Side-chain replacements in an antibody Fv against a head decoration protein

The target, a head decoration protein from Alphaproteobacteria: MGIVFQEGRHAGEFLVSEGNGNIARETGTIKAGVGHLEAGAVLGQITADKTFVPVNPDATDGSQTAKAILFAGVNATTTAQRATLMVRLCEVNAEALVWPSGTTGAEIAAALAQLADHFIIAR

The starting antibody Fv: VH: EVQLVESGGDLVKPGGSLKLSCAASRFTIKNKGLSWVRQTPDKRLEWVATITAYSGETYYPDSVKGRFTISRDNAKNTLYLQMSSLRSEDTAMYYCARNLDPENLYWGQGTSVTVSS VL: DVVMTQTPLSLPVSLGDQASISCRSSQSLLYDDGYNYLHWYLQKPGQSPKVLMYKVSIRKSGVSDRFSGSGSGTDFTLKISRVEAEDLGVYFCSQTYDDPLTFGAGTKLELK

Computed backbone of the complex, before any changes:
């Protein structure tokens, strides 16, 4: 598909505020095979290889714990992609975050608490 | 060691349908990204479909979008590719693959699909 | 999509020869991390393709040091210092710089 008439979420539109300089953001690797991820996607990190995937509360590989929020959309369908991640010290609009299909309200609340441990505060 | 075994390839006429299977063993497909890649008779390798590890979303190139459907059955540990409206250019060896990252790539042995009048 | 162009498409050799295969991409494969996301596969007769080299010059575990890769940006080369019978088959380059991954058309390494 070469043309998209309806744009997805814009980079950083979920952000309310962030710490000065480069404190809030890091570059991470999105694992190949996760598909198209939008800005605001909540991510967990695979312990074994340090790659980021959509948070998966049912996992046991590290990705069950929310650790980051994707700054700008990426396509990691067949390739791993480097991406800018919000990893600490920012405020985000909770309603602008993107969750895997079927994520329950209780799972969202738990993930937001996990992000708050790194001072990523959802409002 | 992981194993992927494709099956269901056949000779079909243009406009026909076919469903391929890929049985996985020695690993579970749950929470894994899975793909189909095909090799045409001129040896070209083309990505055909991916189903994502977590949300189960599906992705296709324009050449097969709307005609092919990738799906999985985690209970049977099996990946599927439903092909419809087949064309002669779909003639290929079809491989299933776990992860297309070169460092961790595993391919099956392939199943042959021929689309011919 | 990133187009990968391989040359030659057929490379007849004698055992013991040096062989060289070229791969060119339609855009740079170099990321800011200093790596080029260009990989090499070998498909032996009757088998599926298997990874030989990744990120230009990193050999997959178990691959002979007779294989070496070089290049950066858009131009890449795979060299075999002394061809052995086990090296015969079709060599593909591929890129994982941009989605979707794409492959070259292949180079068949075969005996004269």
């Amino acid at each position: 598909m070469g043309i998209v008439f309806q744009e997805g979420r814009h980079a950083g539109e979920f952000l309310v505020s962030e710490g000065n300089g480069n404190i809030a953001r890091e570059t991470g690797t999105i694992k190949a095979g996760v598909g198209h991820l939008e800005a605001g996607a909540v991510l967990g990190q695979i312990t074994a290889d340090k790659t980021f995937v959509p948070v998966n509360p049912d996992a046991t590989d590290g990705s069950q714990t929310a650790k980051a929020i994707l700054f700008a959309g990426v396509n990691a369908t067949t390739t791993a992609q480097r991406a800018t991640l919000m990893v600490r010290l920012c405020e985000v609009n909770a309603e602008a975050l993107v969750w895997p299909s079927g994520t329950t309200g209780a799972e969202i609340a738990a993930a937001l608490a996990q992000l708050a441990d790194h001072f990523i505060i959802a409002r | 060691e992981v194993q992927l075994v494709e099956s269901g390839g056949d000779l079909v006429k243009p406009g026909g349908s076919l469903k391929l299977s890929c049985a996985a063993s020695r690993f579970t497909i749950k929470n894994k990204g899975l793909s189909w890649v095909r090799q045409t008779p001129d040896k070209r390798l083309e990505w055909v479909a991916t189903i994502t590890a977590y949300s189960g979303e599906t992705y296709y190139p324009d050449s097969v979008k709307g005609r092919f459907t990738i799906s999985r059955d985690n209970a049977k540990n099996t990946l599927y590719l439903q092909m419809s409206s087949l064309r002669s250019e779909d003639t290929a060896m079809y491989y299933c693959a776990r992860n297309l990252d070169p460092e961790n790539l595993y391919w099956g042995q392939g199943t042959s699909v021929t689309v011919s009048s | 999509d990133v187009v990968m162009t391989q040359t030659p498409l057929s490379l007849p050799v004698s055992l013991g020869d040096q062989a060289s295969i070229s791969c060119r991409s339609s855009q740079s494969l170099l990321y800011d991390d200093g790596y080029n996301y260009l990989h090499w596969y070998l498909q032996k007769p009757g088998q599926s393709p298997k990874v030989l080299m990744y990120k230009v010059s990193i050999r997959k575990s178990g691959v002979s040091d007779r294989f070496s890769g070089s290049g950066s940006g858009t131009d890449f080369t795979l060299k075999i210092s002394r061809v052995e019978a086990e090296d015969l088959g079709v060599y593909f380059c591929s890129q994982t710089y941009d989605d979707p991954l794409t492959f070259g058309a292949g180079t068949k390494l075969e005996l004269k």

HC and LC mark residues of the antibody's heavy and light chains, and residues without a chain label belong to the target. Numbering is sequential along each chain and follows no antibody scheme.

The site combines strands and loops. At the start, the HC lies against V34 to H36, V53 and N56, while the LC meets N75, T79, Q81 and R82. Both chains touch the loop threonines T77 and T78. Structures and outcomes alike are computed predictions, with nothing measured in a laboratory. Each design is made from, and compared with, the best one so far, called the working design.

Design 1. LC D99S shortens a CDR-L3 aspartate that rests against N75 and T77 to T79, hydrogen bonding to the backbone of those threonines and the side chains of T78 and T79. The replacement is predicted to be strongly affinity-reducing. No reliable binding arrangement emerges. Serine probably lacks the reach and charge to gather the loop's hydrogen bond donors as a carboxylate does.

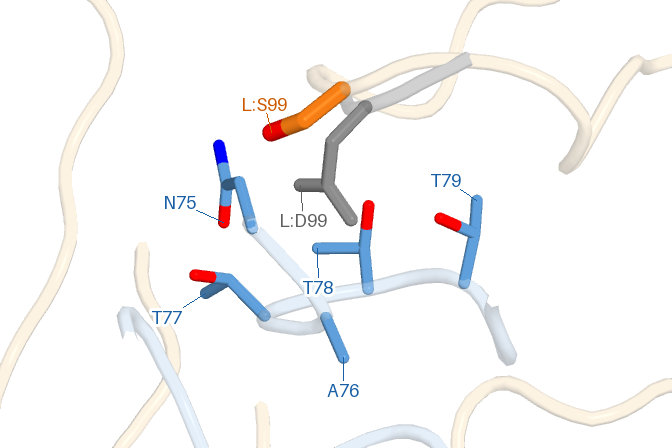
LC D99S is laid onto the earlier pose beside N75 to T79, with the old side chain gray, the new one orange and target residues blue. Throughout, dashed lines are the polar contacts of just the one model drawn; some don't hold up in repeat predictions, and the text doesn't count them.

Design 2. LC Y31F removes the hydroxyl from a CDR-L1 tyrosine that hydrogen bonds to Q81 and leans on R82. According to the prediction, the variant binds far worse than the working design. It cannot be placed on the target with confidence. A likely explanation is that a bulky ring with no polar group suits these polar neighbours poorly.

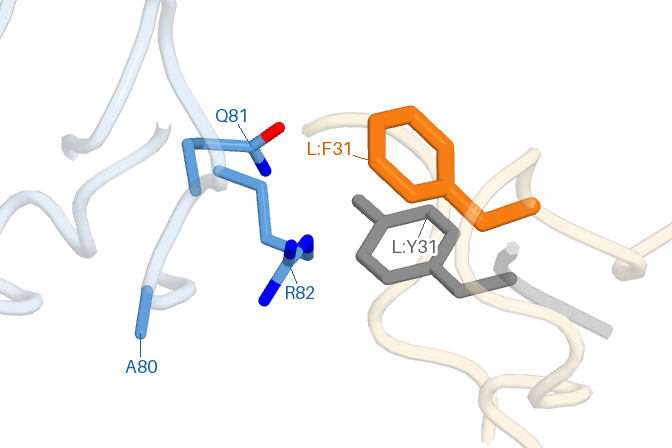
LC Y31F is shown with A80, Q81 and R82.

Design 3. HC S55L puts leucine in place of a CDR-H2 serine that has no consistent contact with the target. Predicted affinity is retained at about the level of the working design. The leucine reaches the target's P100, while HC Y54 loses its contact with V53. The gain and loss may cancel, and serine stays.

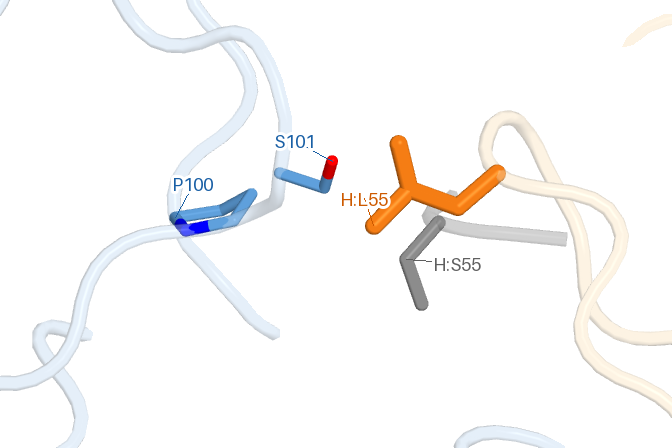
HC S55L is shown with the target's P100 and S101.

Design 4. HC A53L enlarges a CDR-H2 alanine that only grazes G33. The replacement is expected to make the Fv a tighter binder, and it enters the working design. The leucine lies against V34, and its backbone hydrogen bonds to the backbone of G33. Alanine has the same backbone groups, so the larger nonpolar side chain probably helps by settling the loop where that bond can form.

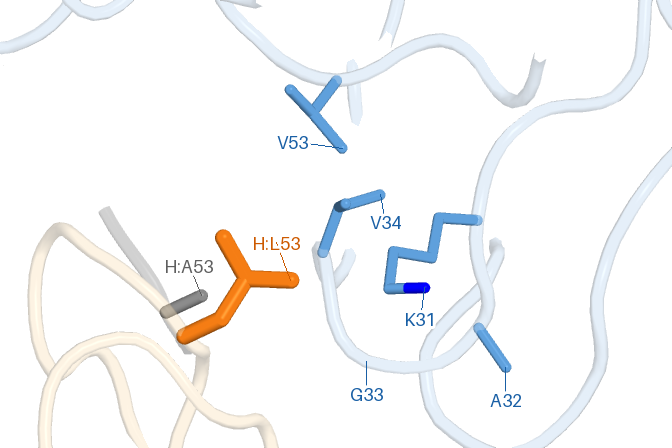
HC A53L is shown with the target's K31 to V34 and V53.

Design 5. LC Y31D exchanges the tyrosine, which now rests on R82 and hydrogen bonds to its backbone, for aspartate. The variant is predicted to bind more strongly and becomes the working design. LC D31 lies against R82 and forms a salt bridge with it. LC D32 also gains a salt bridge to R82, and LC D99 regains its packing against T79. Trading the ring for a small acidic residue appears to let the arginine engage this negatively charged loop more fully.

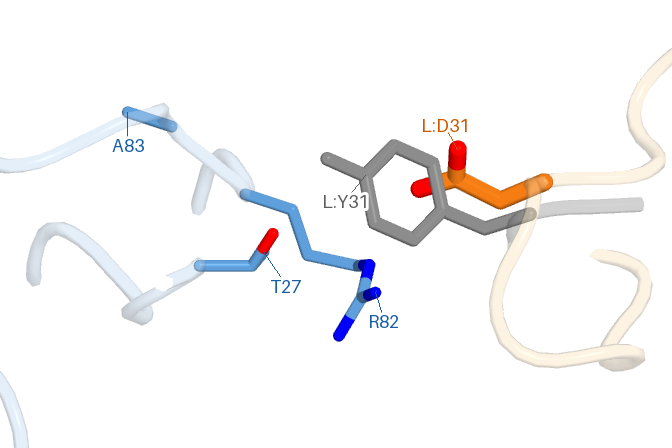
LC Y31D is shown with T27, R82 and A83.

Design 6. HC L53D puts a carboxylate in place of the leucine that touches V34 and shares a backbone hydrogen bond with G33. Under this variant, the modelled interaction is disfavoured, so leucine stays. The aspartate merely brushes G33, V34 and V53, and the hydrogen bond is gone. Aspartate branches much as leucine does, but its charge is probably costly to withdraw from water beside valines.

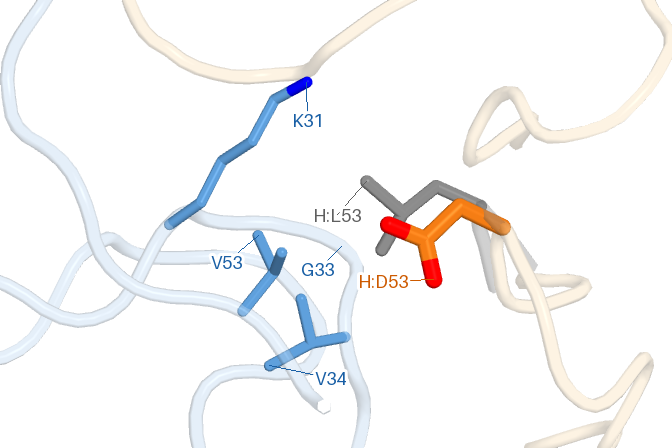
HC L53D is shown with the target's K31, G33, V34 and V53.

Design 7. LC L101P replaces a CDR-L3 leucine whose backbone hydrogen bonds to T78. The computed effect is a large reduction in affinity, and the replacement is dropped. The prediction yields no dependable complex to inspect. Proline has no amide hydrogen and restricts the backbone, so it may remove the bond to T78, distort the loop that carries LC D99, or both.

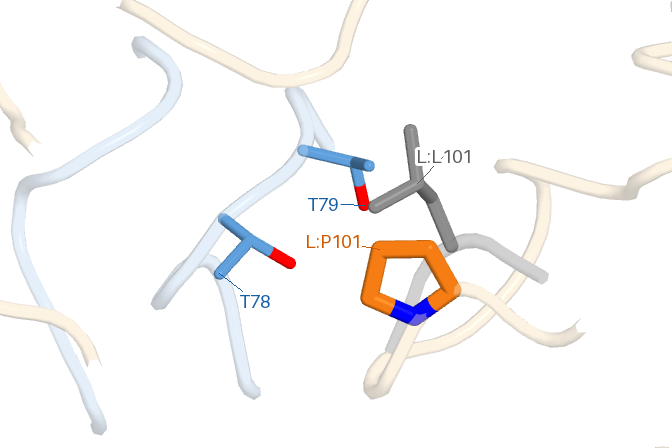
LC L101P is shown with T78 and T79.

Design 8. LC D99N turns the carboxylate that sits against N75 and hydrogen bonds along T77 to T79 into an amide. By the prediction, this variant binds much worse than the working design, and its position on the target is uncertain. Asparagine is nearly the size of aspartate, but it is neutral and has a donor in place of one accepting oxygen. Taken with the serine result, this suggests that the threonine loop needs the carboxylate itself.

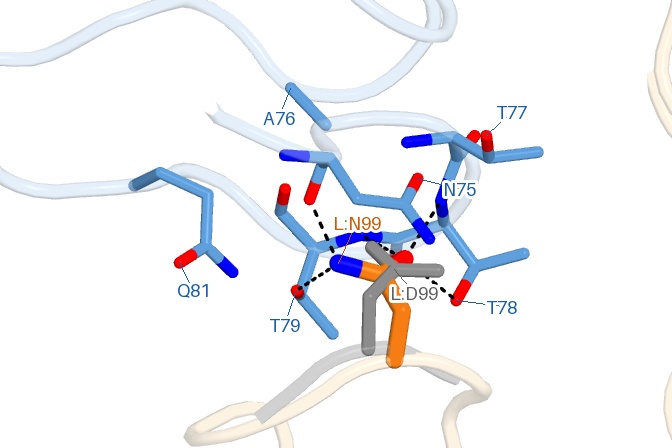
LC D99N is shown with N75 to T79 and Q81.

Design 9. LC D31G removes a side chain that touches R82 and forms a salt bridge with it. Modelled affinity is roughly unchanged, and the working design keeps aspartate. Glycine makes no lasting contact, but LC D32 now lies against R82 and may compensate. The salt bridge from LC D31 thus seems dispensable, and the gain in design 5 may owe more to removing the ring.

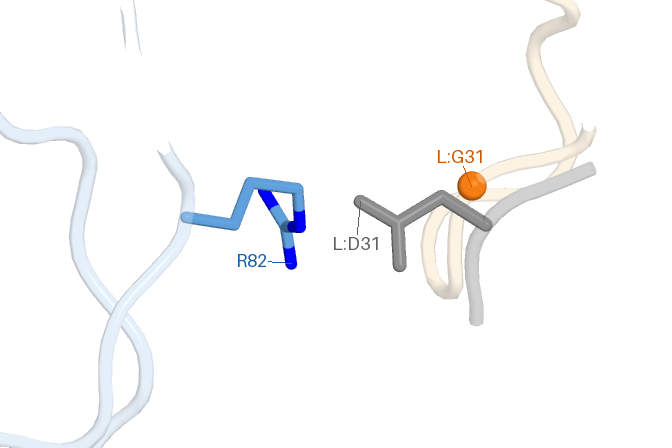
LC D31G is shown with R82.

Design 10. HC L53M substitutes flexible methionine for the leucine that contacts V34 and bonds through its backbone to G33. The Fv is expected to be neither a tighter nor a looser binder, and leucine stays. Methionine preserves the backbone hydrogen bond while resting on the target's K31 and V53 instead of V34. Nonpolar bulk seems to matter more here than exact shape.

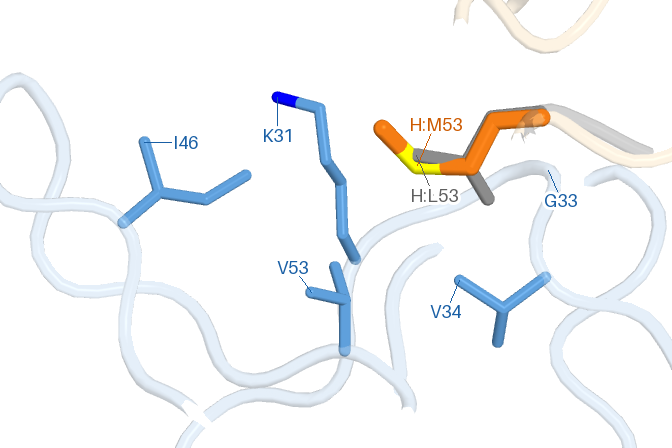
HC L53M is shown with the target's K31, G33, V34, I46 and V53.

Design 11. HC K32Y puts tyrosine in place of a CDR-H1 lysine that makes no regular contact with the target. The variant is computed to bind more strongly and is carried forward. The tyrosine makes no regular contact either, although HC T52 now touches G33. The contacts do not readily explain the gain, which may come indirectly from the positioning of the HC loops.

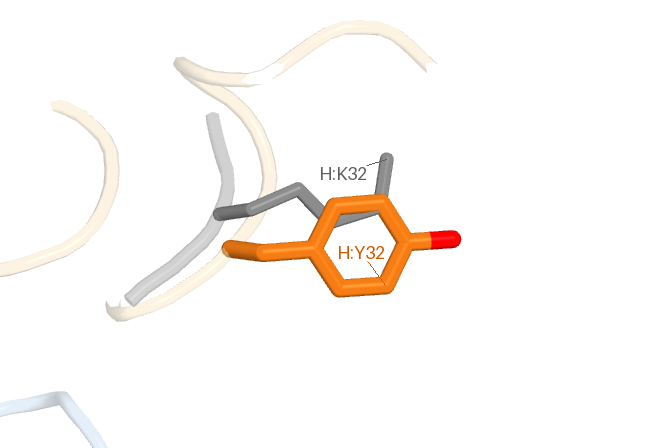
HC K32Y is shown with no target residue near enough to draw.

Design 12. HC S55N places an amide where serine still has no settled partner on the target. The predicted interaction is essentially unaffected, and serine is kept. Asparagine finds no settled partner either. Since leucine is also neutral here, the position probably lies at the tolerant edge of the interface.

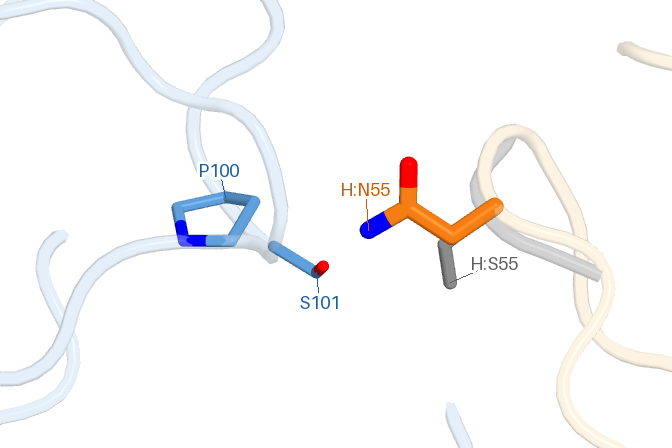
HC S55N is shown with the target's P100 and S101.

Design 13. LC P100Y replaces a CDR-L3 proline that only skims T78. The prediction classes this as affinity-reducing, so proline stays. The tyrosine lies against T77 and T78, but LC D32 loses its salt bridge to R82. The added contact apparently fails to repay that loss, and proline may also help to shape the loop between LC D99 and LC L101.

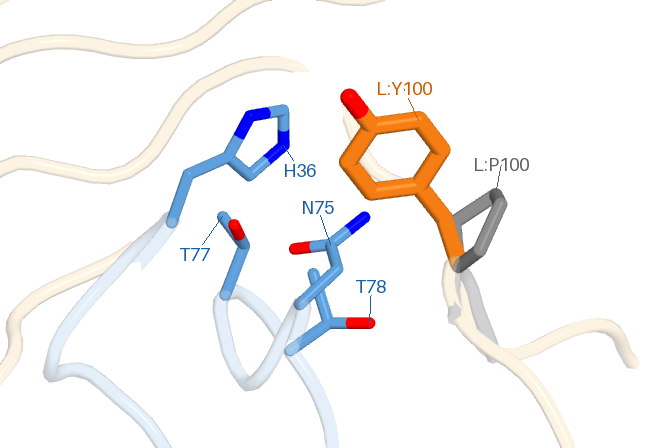
LC P100Y is shown with H36, N75, T77 and T78.

Design 14. LC D31F puts an aromatic ring in place of the aspartate paired with R82. According to the prediction, the variant binds worse than the working design and is set aside. Phenylalanine touches R82 but cannot form a salt bridge. LC D32 loses its own bridge, and LC D99 loses its packing against T79. Because glycine is tolerated here, the likelier cause is the ring disturbing its neighbours rather than the missing charge.

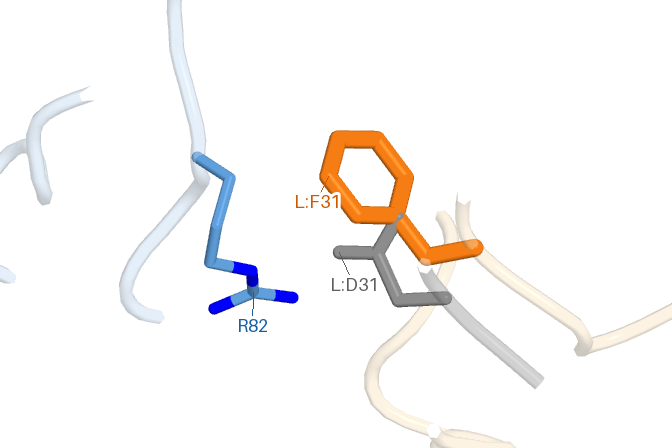
LC D31F is shown with R82.

The best overall is design 11, which carries HC K32Y, HC A53L and LC Y31D. Its interface is modelled with confidence, and it is predicted to bind far better than the starting Fv.

Its sequence: VH: EVQLVESGGDLVKPGGSLKLSCAASRFTIKNYGLSWVRQTPDKRLEWVATITLYSGETYYPDSVKGRFTISRDNAKNTLYLQMSSLRSEDTAMYYCARNLDPENLYWGQGTSVTVSS VL: DVVMTQTPLSLPVSLGDQASISCRSSQSLLDDDGYNYLHWYLQKPGQSPKVLMYKVSIRKSGVSDRFSGSGSGTDFTLKISRVEAEDLGVYFCSQTYDDPLTFGAGTKLELK

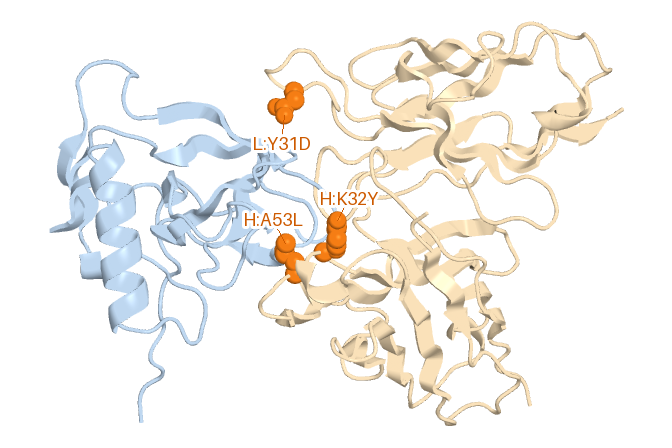
The final complex is shown with the target pale blue, the Fv pale orange and the side chains that differ from the start as orange spheres.

The predictions favour a binder that meets the T77 to T79 loop with aspartate at LC 99, supported by LC P100 and the backbone of LC L101. HC W47, T50, Y59 and L100, all on the heavy chain, also surround this loop, and HC Y54 hydrogen bonds to D61 and S63, though none of these is tested by replacement. Opposite R82, the predictions favour the acidic stretch from LC 31 to LC 33, with a small residue such as aspartate or glycine at LC 31. Beside G33 and V34, they favour leucine or methionine at HC 53. Tyrosine is preferred to lysine at HC 32, while HC 55 accepts serine, leucine or asparagine. The replacements to avoid are serine or asparagine at LC 99, tyrosine at LC 100, proline at LC 101, phenylalanine at LC 31 and aspartate at HC 53.